Student: A methionine in a loop stands out at this site, with greasy binder side chains gathered around it. The target is 7,8-dihydroneopterin aldolase from a Gammaproteobacteria bacterium: MKGEVLLEALEVKCIIGILSHERATPQRLLLDVVMNTDFSKAATSDEVVDAVNYAEVADQLKTLAVEHQFWLVEKLVTEACRLILDQHPAVDQVTVTARKPDIMAGSLVVGARLTMNRA

The starting minibinder is: SNNYSASQLREILRELAVIRNSIVSQMLSVLAQVMKVFRQIRKAKKSGASKGKLKKLKNRKASLEKRFMKLHARLSKVVAAEKAARESLAAQ

Here is the predicted structure of the unmutated complex.
């Protein structure tokens, strides 16, 4: 039973980008995550231990974004996908989208999205 | 209500959208130029360019970034004005 576990609009304040003011001052980064996984066990047991721990995923992504101070959103989403697949074996495909909502004062949002499959 | 009619607020919003789009276009052009300067700096470093050439490229990057931030400040004011106009329109 294939399903998707979602994080939508996870907000992280971090150093991201190539512009000098971006290197000096944290900005908001919005992350969306889609984790493809088999729902069969969780749907049968109704037990939280049988589901993907999305709270742990959120904490891991916040830490990744803050600690690495990435230059490129492309690099950030790549490492986020790798981290999720490495740390959450039940996820067989992940899509991470990162958006910089403030770069154009809320008028134009720029970002990157990557889908990664388990090897 | 006595300050602006709904028709006047819609016209103000149309005018602000034109200004917003113009500023965003200018910001995108500046960002494209910053990205080109980044590539030029990397290429110059790999080719062993003089410190003078690298300084000129870094000064150009800084000038472009200053222009980006000035445009950002102008854009922030336009976005705030749009928000206020939409709130006034919704209150009618």

How do they meet?

Tutor: All structures and binding effects here come from computation, not measurement. Binder helix 1 lies against the target's loop residues I18, L19, S107, L108 and that methionine, M104. Helix 2 reaches the target's S20, H21 and the D102 to S107 stretch. Every change is to the binder and is judged against the incumbent, the best design so far.

Student: What happens with R20L, E65T and M69N?

Tutor: The predicted effect is strongly negative, and no reliable pose emerges. E65 hydrogen-bonds to the target's S20, while R20 and M69 touch its S107 and H21. Shorter replacements may fall short of these partners.

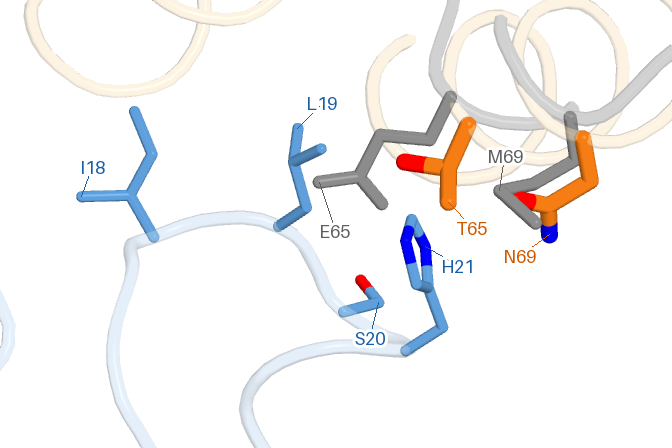
E65T and M69N near target residues I18 to H21, with old side chains gray, new ones orange and target residues blue. These views use one predicted model apiece and draw its polar contacts as dashes; the text follows the consensus of the predictions, so the two can differ.

Student: And S25Q with M35E, both in helix 1?

Tutor: They are predicted to boost binding, and both carry forward. Neither serine nor glutamine at 25 holds a contact, and E35 rests on the target's I18 as methionine does. The gains lie elsewhere: F38 meets the target's W71, and K61 hydrogen-bonds to the I18 backbone. Neither change can be credited alone.

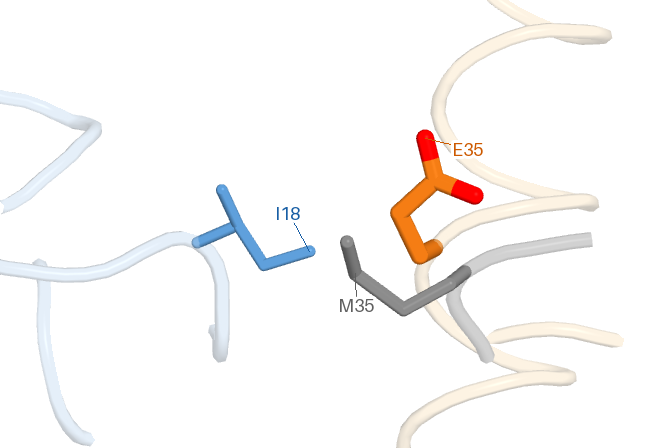
M35E beside the target's I18.

Student: What about L31W, K61M and H72V?

Tutor: Predicted binding drops sharply. W31 still touches the target's L19, but M61 gives up hydrogen bonds to I18 and S20, and V72 loses the bond to the D102 backbone. Neither of those nonpolar side chains can replace a hydrogen-bond donor, which may contribute.

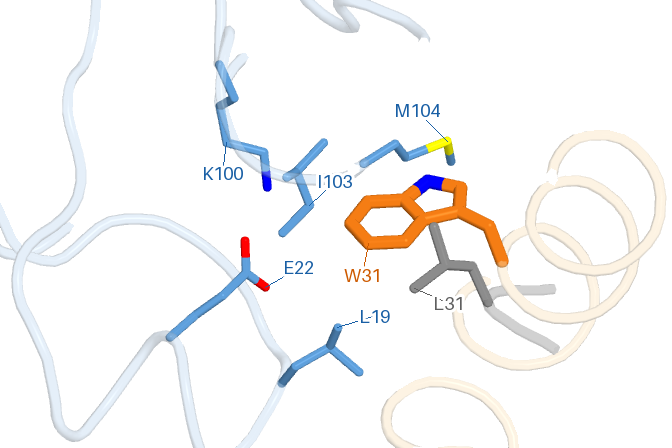
L31W among the target's L19, K100 and M104.

Student: How do R42Y, M69Q and V79Q fare?

Tutor: They are predicted to diminish binding greatly, leaving the pose uncertain. R42 and V79 only graze the target, whereas M69 leans on its H21. A more polar glutamine might suit that ring less, but the cause is unresolved.

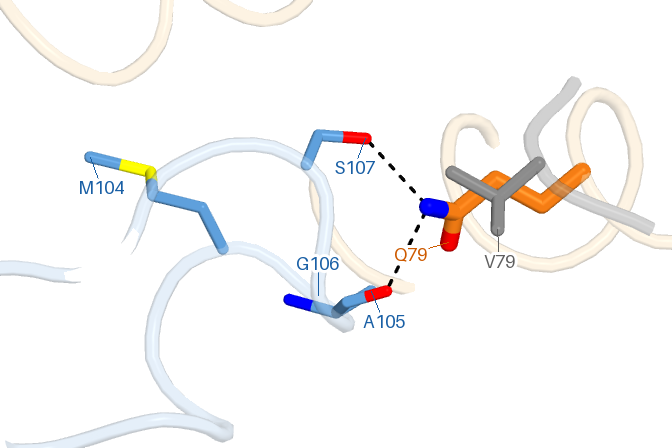
V79Q beside target residues M104 to S107.

Student: What do K61E and S76D do?

Tutor: Their predicted effect is heavily negative. Glutamate cannot donate lysine's hydrogen bond to the target's I18 backbone, and it merely brushes S20. Position 76 stays marginal, while F38 loses the target's W71 and L75 loses S107. Removing the donor is a plausible cause.

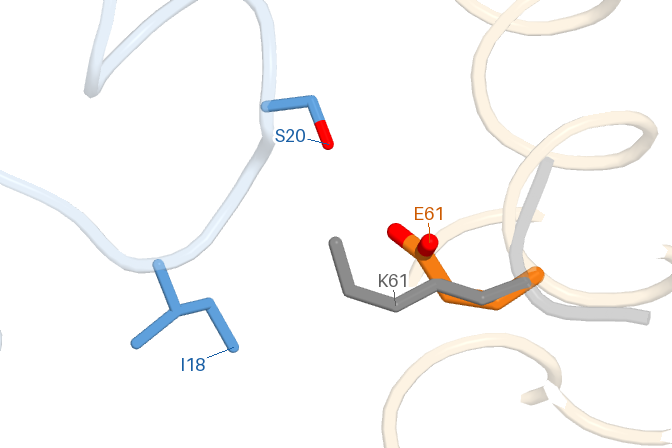
K61E near the target's I18 and S20.

Student: Suppose we take E65A, M69L and L75P.

Tutor: Predicted binding falls steeply, with no dependable pose. Alanine lacks the group that bonds to the target's S20, and leucine alters the H21 contact. Proline may also bend helix 2 where L75 covers the target's M104, A105 and S107.

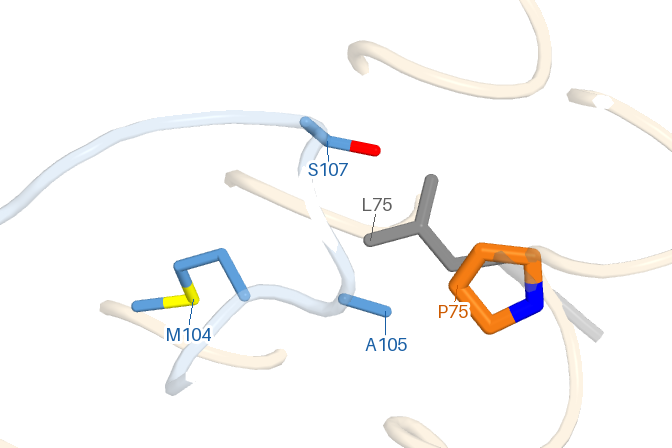
L75P facing the target's M104, A105 and S107.

Student: What about F68Y, H72D and L75I, along helix 2?

Tutor: The predicted effect is positive, so all three join the incumbent. Y68 keeps the target's L19 and H21 but releases I103 and M104. D72 drops the D102 backbone bond, and I75 retains only M104. Meanwhile V24 gains M104 and V79 gains A105, suggesting that the helices settle differently on this loop. The D102 bond is evidently dispensable here.

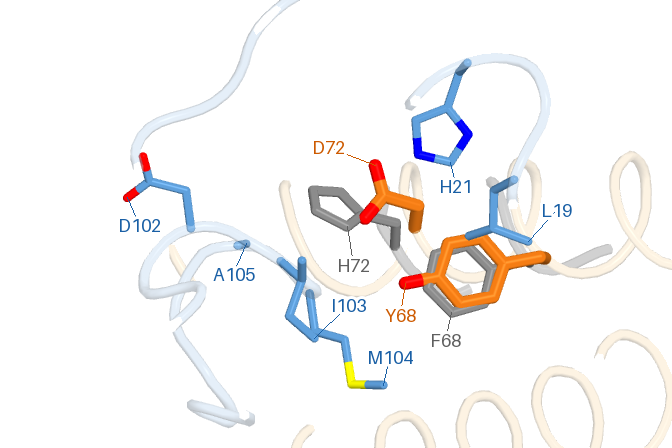
F68Y and H72D with the target's L19, H21 and D102 to A105.

Student: And L31Y with E65N?

Tutor: That pair is predicted to diminish binding severely, and its placement is unreliable. Tyrosine adds bulk where leucine meets the target's L19, and asparagine shortens the reach toward S20. Either might disturb the fit.

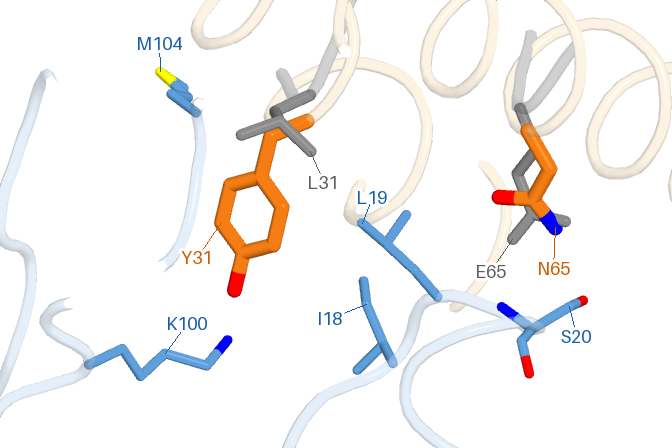
E65N and L31Y overlaid on the earlier pose, near the target's I18, L19 and S20.

Student: How about V24Y, L31M and I75Y?

Tutor: The predicted effect is very negative, with no trustworthy pose. V24 and I75 both press on the target's M104, so two large rings could crowd it. L31M also alters the side chain facing L19.

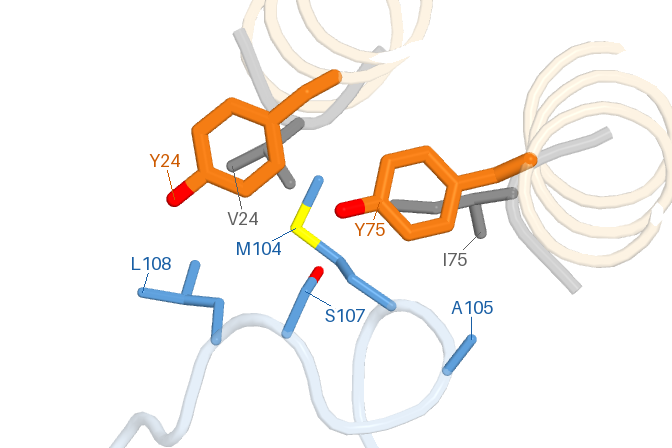
I75Y and V24Y around the target's M104, A105, S107 and L108.

Student: What does V24Y do alongside V34I and M69N?

Tutor: Together they are predicted to diminish binding markedly. No pose is convincing, so I can only infer crowding at the target's M104 or L19, or poorer cover for its H21 from the short, polar asparagine.

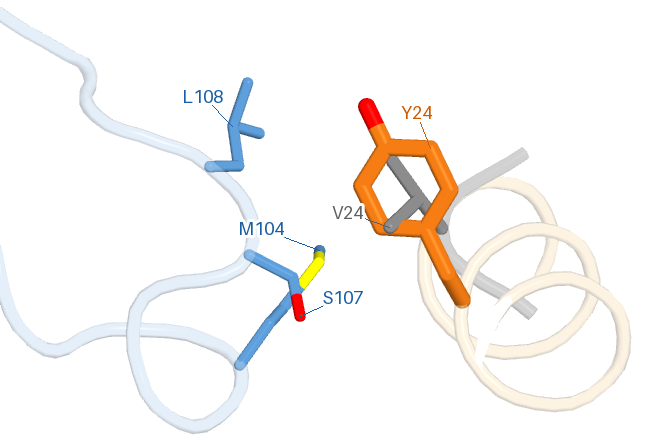
V24Y near the target's M104, S107 and L108.

Student: And E65N paired with S76A?

Tutor: The predicted loss of binding is large, and the pose is unsettled. S76 hardly reaches the target's A105, so suspicion falls on shortening E65, which touches L19 and bonds to S20, at least with these neighbours.

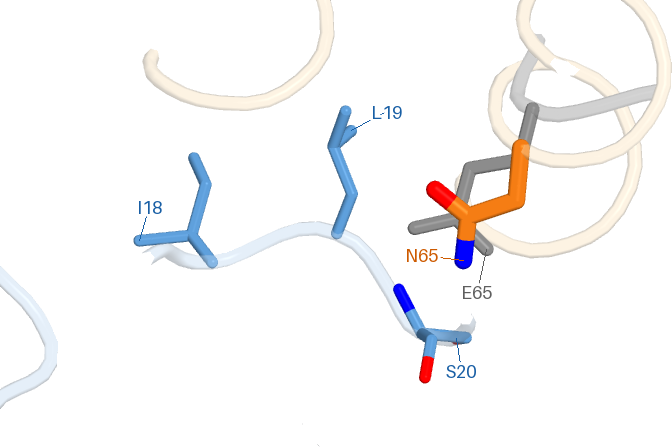
E65N overlaid on the earlier pose beside the target's I18, L19 and S20.

Student: What follows from V24D, M27V and E65L?

Tutor: A strongly negative predicted effect, without a credible pose. Aspartate brings charge to the target's greasy M104, valine offers it less reach than M27, and leucine cannot hydrogen-bond to S20. Each is a possible cost.

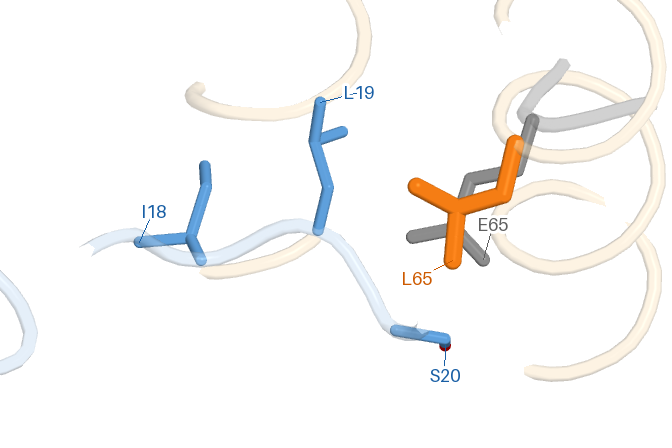
E65L overlaid on the earlier pose near the target's I18, L19 and S20.

Student: How does the trial with R42Y, E65M and Y68F go?

Tutor: It is predicted to diminish binding substantially. F68 keeps the target's L19 and H21, and Y42 loses only a glancing touch on W71. M65 holds L19 but forfeits the S20 hydrogen bonds, and K61 lets go of the I18 backbone. Nonpolar contact seems a poor substitute here.

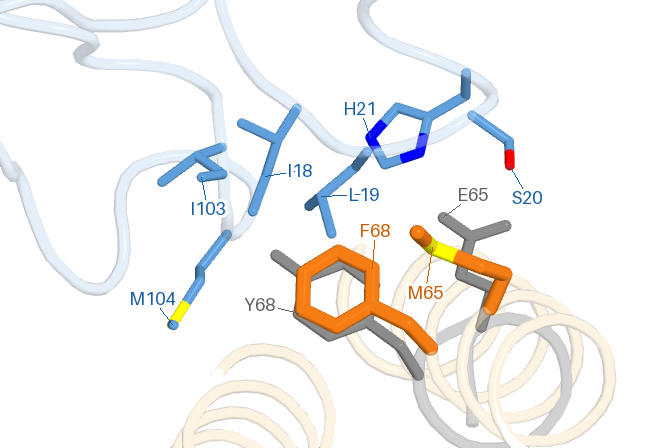
E65M and Y68F with target residues I18 to H21, I103 and M104.

Student: What about K61H, S76N and V79K?

Tutor: Predicted binding suffers badly. Positions 76 and 79 meet the target's A105 much as before, but H61 loses the I18 backbone bond and F38 slips off I18. Histidine can donate a hydrogen bond, yet may be too short.

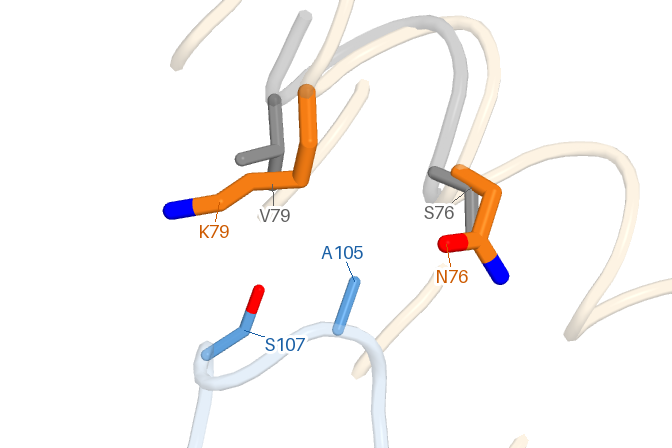
V79K and S76N near the target's A105 and S107.

Student: And F38T, R42E and S76D?

Tutor: The predicted effect is deeply negative, and the pose is doubtful. R42 and S76 are peripheral, but F38 spans the target's I18 and W71. Little threonine probably cannot cover that hydrophobic surface.

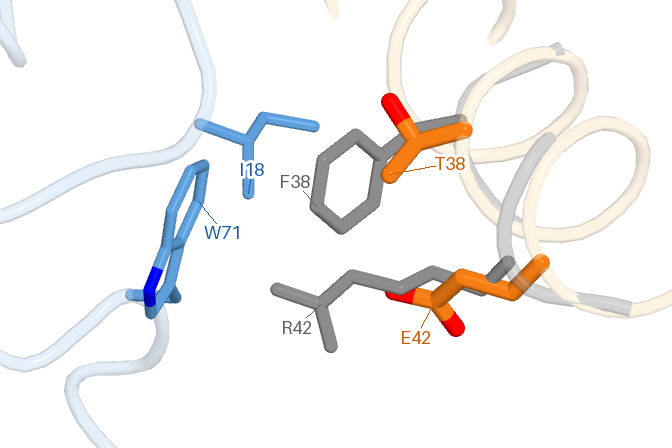
F38T and R42E overlaid on the earlier pose by the target's I18 and W71.

Student: What happens with L31Y, K61Y and E65N?

Tutor: They are predicted to boost binding and become part of the incumbent. Y31 touches the target's I18 as well as L19. Y61 preserves the I18 backbone bond, and N65 keeps the S20 backbone bond while giving up L19 and the bond to the serine side chain. L31Y and E65N alone are strongly negative in the predictions, so K61Y makes the difference in this combination. Its ring may hold a donor more rigidly than lysine does, though the contacts don't establish why.

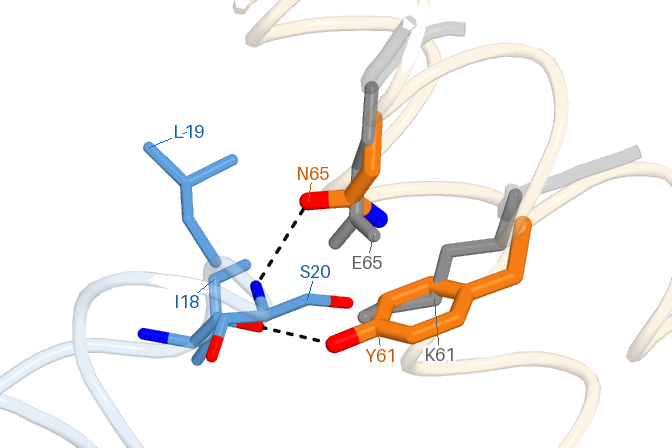
E65N and K61Y against the target's I18, L19 and S20.

Student: How do E35Q, I75N and S76G fare?

Tutor: They are predicted to diminish binding sharply. Q35 keeps the target's I18, while G76 makes no steady contact. N75 trades M104 for hydrogen bonds to S107 and the A105 backbone, and Y68 gains one to the I103 backbone. V24 leaves M104, and V79 shifts from A105 to G106. The new bonds apparently don't repay the lost hydrophobic packing, and glycine may loosen the helix.

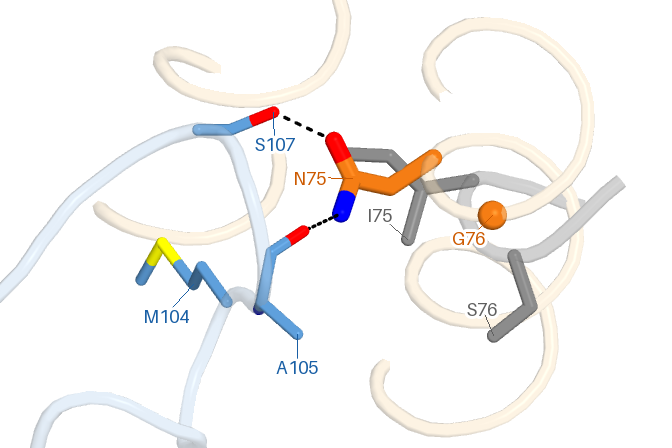
I75N and S76G beside the target's M104, A105 and S107.

Student: Which design is best overall, and what does this target want?

Tutor: The one carrying S25Q, L31Y, M35E, K61Y, E65N, F68Y, H72D and L75I. It has a confidently modelled interface and is predicted to bind far better than the start: SNNYSASQLREILRELAVIRNSIVQQMLSVYAQVEKVFRQIRKAKKSGASKGKLKKLKNRYASLNKRYMKLDARISKVVAAEKAARESLAAQ

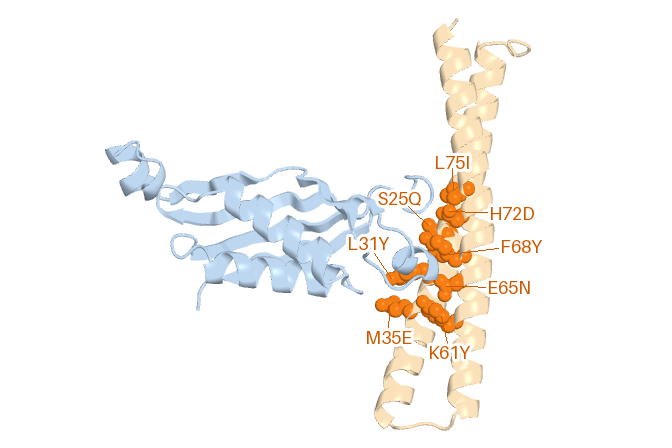
The final complex, with the target pale blue, the binder pale orange and changed side chains as orange spheres.

The predictions favor nonpolar cover for the target's M104 from V24, M27, L28 and I75, with V79 on A105. Around the target's I18 and L19, they favor V34 and the rings of Y31 and F38, the latter also reaching W71. Y68 and M69 cover the target's H21. Position 61 wants a long donor for the I18 backbone, and position 65 a polar partner for S20: glutamate, or asparagine when accompanied by Y31 and Y61.

Since changes come in groups, the cautions are inferences. Avoid nonpolar side chains at 61 and 65, a small one at 38, bulky or polar ones at 24 and 75, and proline or glycine where helix 2 meets the target.